# Substitutions in a minibinder against chorismate mutase

The surface covered in this study was a mostly helical patch on chorismate mutase from Pseudomonadota, formed by two stretches of the chain. One presented a phenylalanine and a proline among charged side chains. The other carried small alanines and glycines, with an arginine at one end and a glutamate at the other.

Target sequence: MTSLQNPAGAEPGVTNPPVRRFKDPAVQPVAATLGELRERIDTLDAQIVQLLAQRALCVRDATRFKRDAFQVRAPERQAEVFRRVRQLAEQHADAFPGLPDIVEASYRTLVAGFVAAEGQLFEQTESIET

Starting binder, 80 residues: SNETLAEVLAEARRFAASLPPAERTLFLADLPLFEKAVERGGPRYSDEEREKFAALVGEDNPRLRDIYRRIIAHIKAAAQ

Here is the predicted structure of the unmutated complex.
């Protein structure tokens, strides 16, 4: 079994103060300890997953409005979603210039997964048209 | 004389490995839905809607666009 630990020592303690500072003094830290930072991230991740779960229910429900397999894909809507989420992320790019690229790449992956899942869910529906 | 749907789908599955991961996921998910569309009769929506679909999904990839157009032709023929 191979260790991936840094040769300079064990993982920092969760109550330890920072051992480095930002070279740009205008950059504001968000947490005083590693433990506090990890709690913030864990809370954010829980909220993100909750929102993704809500989105998944909307994806499941969207199948009821579609007449055939072509409508499941919805490429015009996908393009609109990608433009909108990049635009939203750009509002935060001053604090994190790479965020728009991260958000768009992430959305391309999650939307692809949801569309694939929607295709399978579509097969669990039946038409009510004559 | 004419290529079959099975031949186009086999080519499509071999081609999928060349796509970026998100595009590959979408493309591979589309194939069984399109196959079922041929089996059950083609979609009831306009040819314009089908062509817009192919143009959007294959905008930057001419081979991808060509594969979609060939599959759509089979779906259109099944709808006749």
């Amino acid at each position: 079994m191979t260790s991936l630990q840094n040769p300079a020592g064990a993982e920092p303690g969760v109550t330890n103060p920072p051992v480095r500072r930002f070279k740009d003094p205008a950059v504001q830290p968000v947490a005083a300890t590693l433990g506090e930072l990890r709690e913030r991230i864990d809370t954010l991740d829980a909220q993100i997953v909750q929102l993704l779960a809500q989105r998944a229910l909307c994806v499941r429900d969207a199948t009821r409005f579609k007449r055939d397999a072509f409508q499941v894909r919805a490429p015009e809507r996908q393009a609109e979603v990608f433009r909108r989420v990049r635009q939203l992320a750009e509002q935060h790019a001053d604090a994190f210039p790479g965020l728009p690229d991260i958000v768009e790449a992430s959305y391309r992956t999650l939307v692809a997964g949801f569309v694939a899942a929607e295709g399978q869910l579509f097969e669990q529906t039946e038409s009510i048209e004559t | 004389s004419n290529e079959t749907l099975a031949e186009v789908l086999a080519e499509a599955r071999r081609f999928a490995a060349s796509l970026p991961p998100a595009e590959r996921t979408l493309f591979l998910a589309d194939l069984p839905l399109f196959e079922k569309a041929v089996e059950r009769g083609g979609p009831r929506y306009s040819d314009e809607e089908r062509e817009k679909f192919a143009a959007l999904v294959g905008e930057d990839n001419p081979r991808l666009r060509d594969i979609y157009r060939r599959i759509i032709a089979h779906i259109k023929a099944a709808a006749q």

All structures were generated computationally, and effects on binding were predicted from them rather than measured. Each variant was made from the best design so far, called the reference, and compared with it. Substitutions always refer to binder residues.

## T25→L + F27→L + K36→R

What T25→L + F27→L + K36→R did to predicted binding was strengthen it greatly. The starting design could not be placed reliably on the target, but this variant could. On binder helix 2, L25 lay against target A112 and A116, whose small side chains leave a nonpolar surface suited to leucine. Binder R36 formed a salt bridge with target E123, while L27 made no consistent contact. No single substitution could be credited, and all three were carried forward in the new reference.

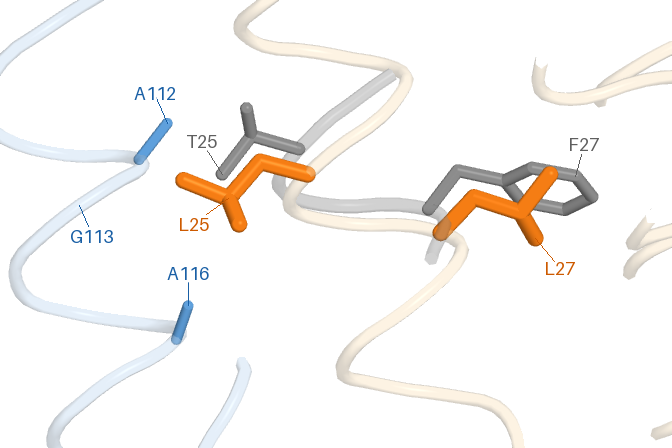
T25→L and F27→L, with old side chains in gray, new ones in orange, and target A112, G113 and A116 in blue. The close-ups each come from a single predicted structure, whose polar contacts are dashed; the discussion ignores those that don't recur across predictions.

## A22→D + Y45→N + F53→M

The computed verdict on A22→D + Y45→N + F53→M was a large destabilization of binding. Binder loop residue Y45 had hydrogen-bonded to target D68 and rested against D68 and F70, whereas the shorter asparagine held no contact. Target F70 also lost binder P43 but gained F34. Binder M53 kept the phenylalanine's partners, and D22, like the alanine, only grazed the target. The lost loop contacts were a plausible cause, though not an isolated one.

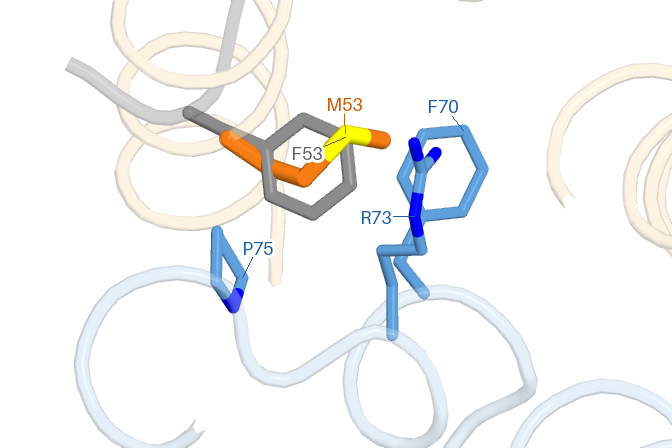
F53→M beside target F70, R73 and P75.

## F34→I + Y68→H + I72→P

F34→I + Y68→H + I72→P yielded a binder predicted to grip the target far less firmly than the reference. Binder F34 had touched target A69, while on helix 4, Y68 had hydrogen-bonded to target R73 and I72 had met target F70. The variant had no reliable placement, so its contacts could not be read. Proline lacks the backbone NH that a helix uses for hydrogen bonding and may have distorted helix 4.

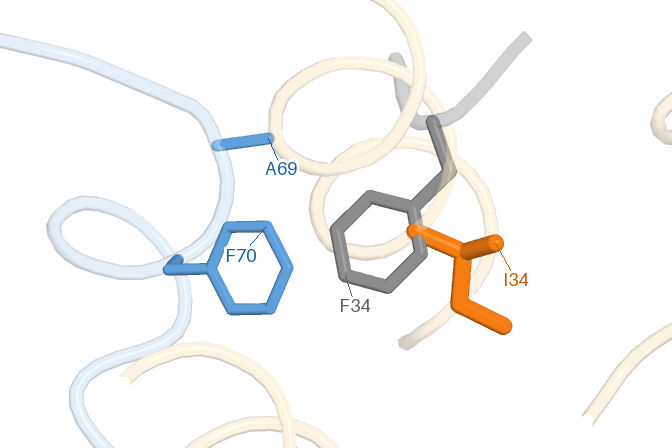
F34→I near target A69 and F70, with the variant overlaid on the reference pose.

## L33→R + V57→E + I75→F

The modelled effect of L33→R + V57→E + I75→F was to weaken binding greatly, leaving no trustworthy complex. Binder L33 had covered target A69, G119 and E123, V57 had met target R73 and P75, and I75 had touched target F70. Three nonpolar contact residues became two charged ones and a bulky ring. The cost of burying charge may have outweighed any attraction to target E123 or R73.

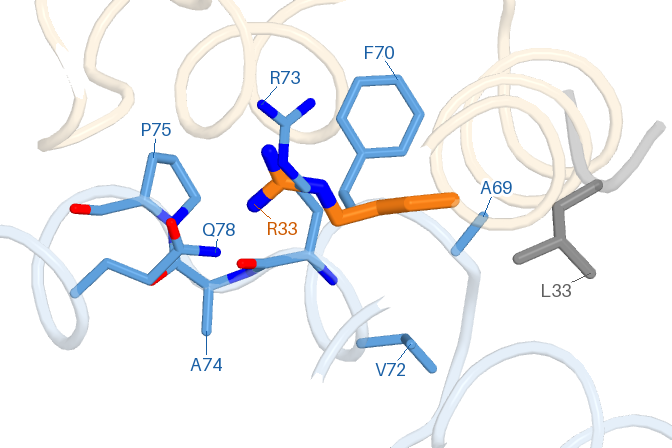
L33→R overlaid on the reference pose, with target residues including A69, F70 and R73.

## A22→G + L26→F + L33→R

For A22→G + L26→F + L33→R, the prediction was strongly destabilized binding. Binder L26 had nestled among target R73, A112 and V115, but the variant's position was uncertain. The larger ring may have crowded that site, glycine may have loosened helix 2, and arginine again replaced the nonpolar L33.

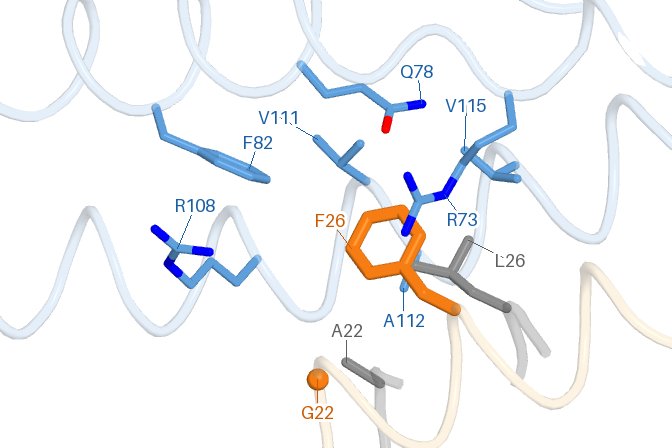
L26→F and A22→G, with target residues including R73, R108, A112 and V115.

## A73→D

A73→D gave a binder expected to hold the target much less firmly. Binder A73, on helix 4, had made no lasting target contact, yet the variant could no longer be placed with confidence. The contacts did not explain this result. Aspartate, a poor helix former, may have disturbed the binder's own fold.

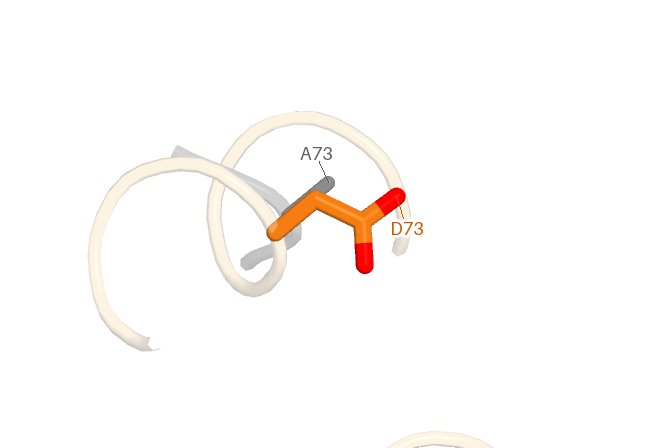
A73→D, with no target residue close enough to be drawn.

## L25→Y + L26→Q + P43→L

What L25→Y + L26→Q + P43→L did to computed binding was weaken it sharply. The two binder leucines had together covered target R73, A112, V115 and A116, and loop residue P43 had rested on target D68 and F70. No dependable arrangement emerged for the variant. Added bulk at 25, polarity at 26 or a more flexible loop could each have contributed.

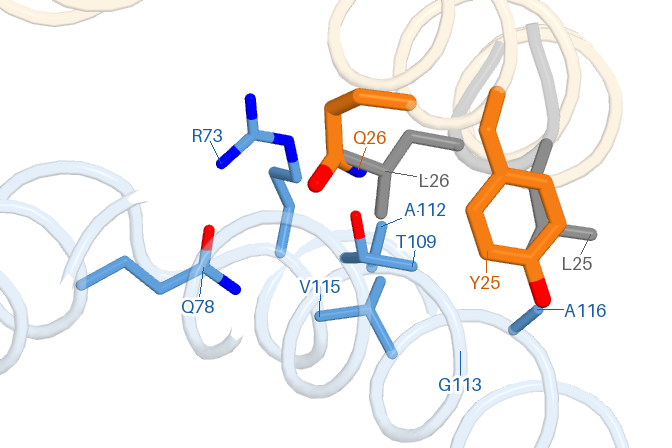
L26→Q and L25→Y, with target residues including R73, A112, V115 and A116.

## A22→N

The predicted verdict on A22→N was a large stabilization of binding. On binder helix 2, alanine had only brushed target R108, T109 and A112. Asparagine sat against target T109 and A112 and hydrogen-bonded to T109. The gain belonged to this substitution alone, probably because a neutral amide gave the threonine a polar partner within reach. The similarly sized aspartate had made no such bond, albeit alongside other substitutions. N22 was carried forward in the new reference.

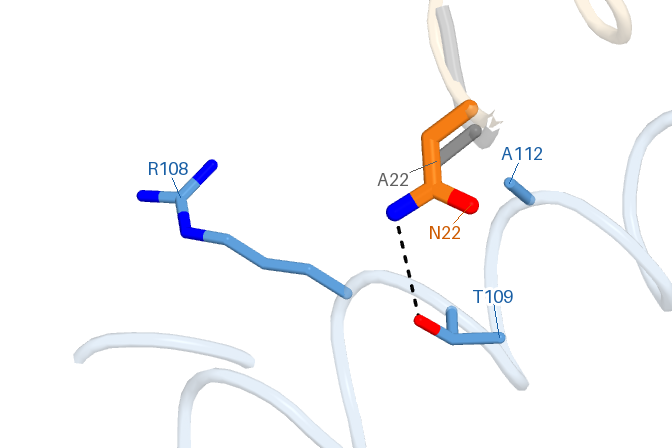
A22→N beside target R108, T109 and A112.

## F53→Y

F53→Y produced a binder with a far weaker predicted grip than the new reference. On binder helix 3, F53 had fitted against target F70, R73 and P75. One added hydroxyl left the complex poorly defined, suggesting that the site lacked either room or a hydrogen-bond partner for it.

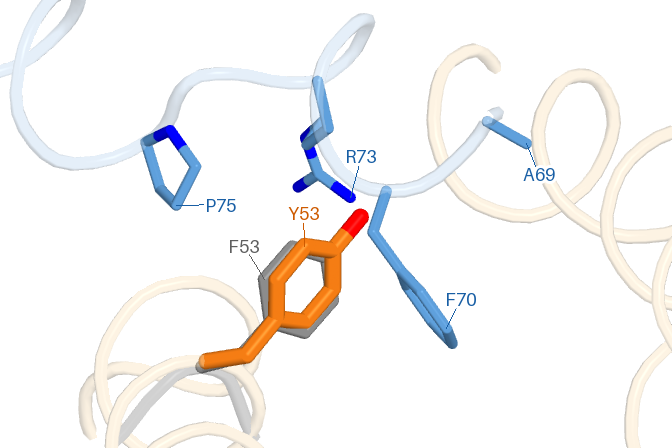
F53→Y beside target A69, F70, R73 and P75.

## V57→D

The effect of V57→D was to weaken modelled binding greatly. Binder V57, also on helix 3, had leaned on target R73 and P75, and the variant found no convincing placement. As with the earlier variant carrying glutamate here, a nearby arginine did not guarantee that an acid would help. This position probably needed nonpolar contact with the proline ring and the arginine's hydrocarbon stem.

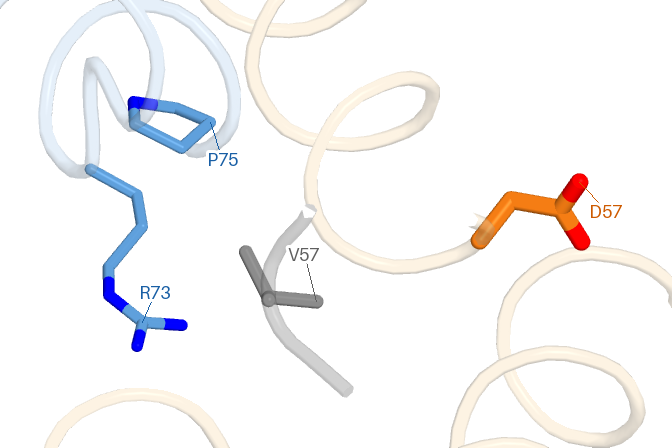
V57→D near target R73 and P75, overlaid on the reference pose.

## K52→R

The computed verdict on K52→R was roughly neutral for binding. The lysine on binder helix 3 had formed a salt bridge with target E76. Arginine kept the bridge and added packing against that residue, suggesting that either positive side chain could serve. The reference retained K52.

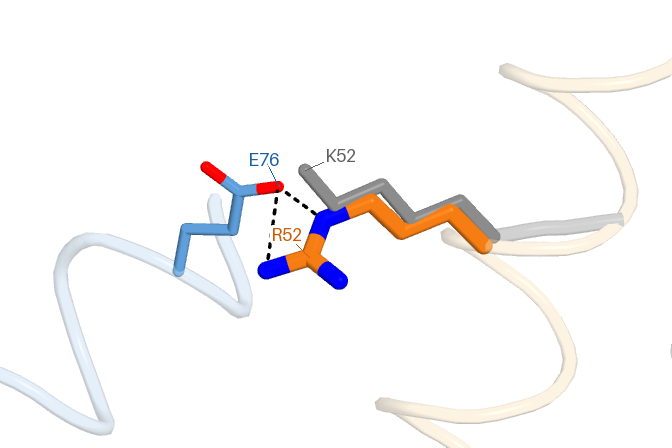
K52→R beside target E76.

## L26→Y

L26→Y yielded a binder predicted to hold on far less firmly. Leucine had fitted among target R73, A112 and V115, whereas the tyrosine variant had no reliable position. This single substitution supported the idea, raised by the variant containing L26→F, that an aromatic ring was too large here.

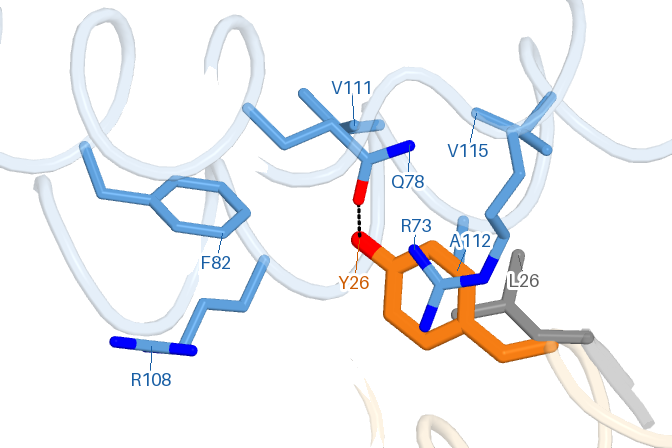
L26→Y, with target residues including R73, F82, A112 and V115.

## L26→I + F53→G + L56→I

What L26→I + F53→G + L56→I did to predicted binding was weaken it severely, leaving the interface unresolved. Glycine removed the binder ring that had met target F70, R73 and P75, a likely cost. Isoleucine branches closer to the backbone than leucine, so it may also have fitted poorly at 26, or at 56, where leucine had touched target P75 and E76.

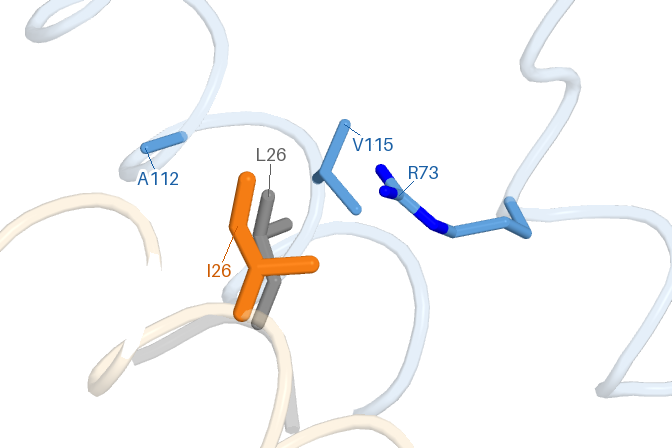
L26→I beside target R73, A112 and V115.

## R36→N + P43→E + Y68→M

R36→N + P43→E + Y68→M was computed to be strongly destabilizing for binding, and no credible complex was found. The binder lost the charge that had paired with target E123 and the tyrosine that had hydrogen-bonded to target R73. Glutamate at 43 may also have been repelled by target D68, which the proline had touched.

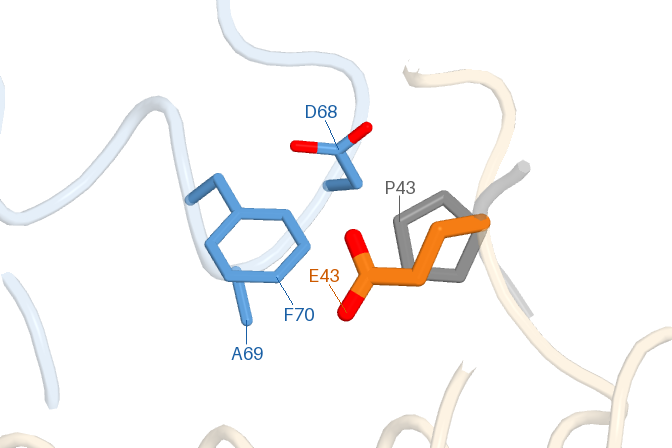
P43→E beside target D68, A69 and F70.

## K52→R + V57→Y + K76→R

K52→R + V57→Y + K76→R gave a binder with a much looser predicted grip and an uncertain placement. K52→R alone had changed little, and binder K76 had made no persistent target contact. Suspicion therefore fell on V57→Y, whose ring may not have fitted where valine met target R73 and P75, although it was not tested alone.

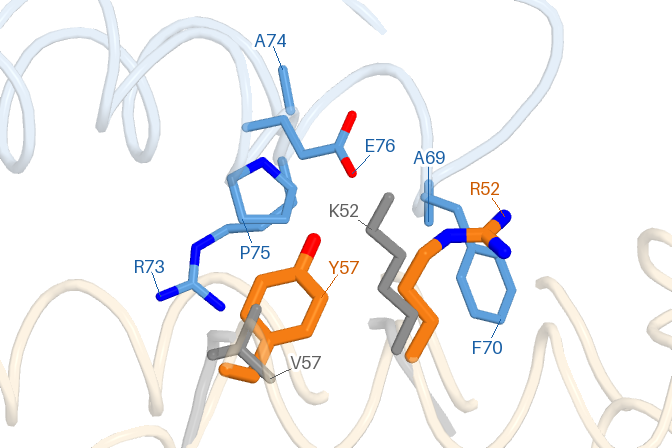
V57→Y and K52→R overlaid on the reference pose, with target residues including R73, P75 and E76.

## D30→K + L33→F + Y68→M

The expected effect of D30→K + L33→F + Y68→M was to weaken binding greatly. Target R73 had received a salt bridge from binder D30 and a hydrogen bond from binder Y68. The variant, which could not be positioned reliably, replaced both partners and reversed the charge at 30. Repulsion was a plausible cause, as was crowding by the ring at 33.

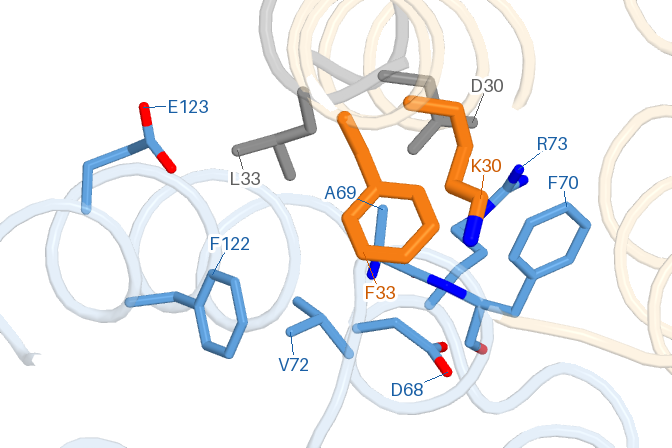
L33→F and D30→K overlaid on the reference pose, with target residues including A69, R73 and E123.

## N22→S + A29→K + R36→S

For N22→S + A29→K + R36→S, the modelled verdict was a large destabilization of binding, with no well-defined complex. Serine may have been too short to reach target T109 as binder N22 had, and it lacked the charge that R36 had offered target E123. Lysine may also have crowded the spot where binder A29 had met target A116.

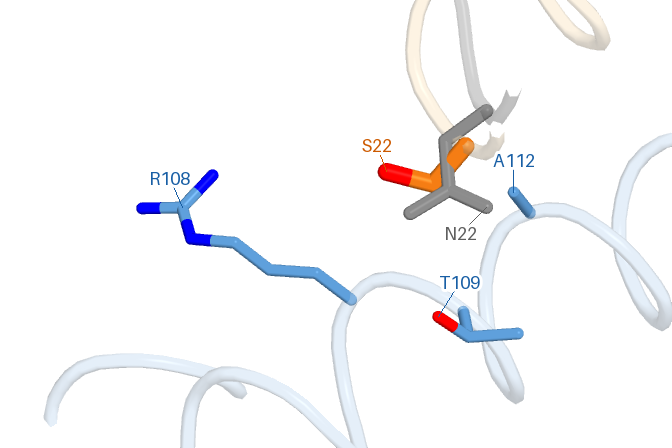
N22→S beside target R108, T109 and A112.

## The best design and what the target favored

The best design carried A22→N + T25→L + F27→L + K36→R. It was predicted to bind far better than the start, with a confidently modelled interface.

Final sequence: SNETLAEVLAEARRFAASLPPNERLLLLADLPLFERAVERGGPRYSDEEREKFAALVGEDNPRLRDIYRRIIAHIKAAAQ

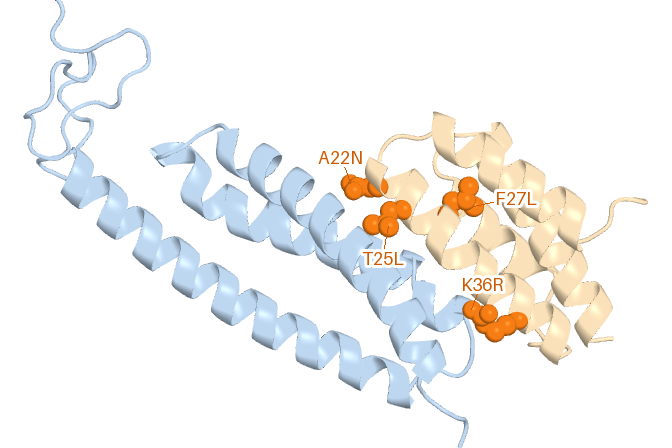
The whole final complex, with the target in pale blue, the binder in pale orange, and side chains that differ from the start as orange spheres.

The predictions favored closely fitted nonpolar side chains across the middle of the interface. On binder helix 2, L25, L26, A29 and L33 covered the target's small residues, including A69, A112, V115 and A116. Binder F34, P43, Y45, F53, I72 and I75 surrounded target F70, while F53, L56 and V57 covered target P75.

They also favored matched polar partners: a neutral amide at binder 22 for target T109, D30 and Y68 for target R73, Y45 for target D68, R36 for target E123, and lysine or arginine at 52 for target E76. Of these, only positions 22 and 52 were varied alone, so the others rested on modelled contacts and combined substitutions.

The clearest things to avoid, according to the predictions, were tyrosine at binder 26 or 53, and aspartate at binder 57 or 73, even though 73 made no consistent target contact. Combined substitutions argued more tentatively against proline or glycine within the helices, a positive charge at 30, and bulky or charged replacements at 29, 33 and 57.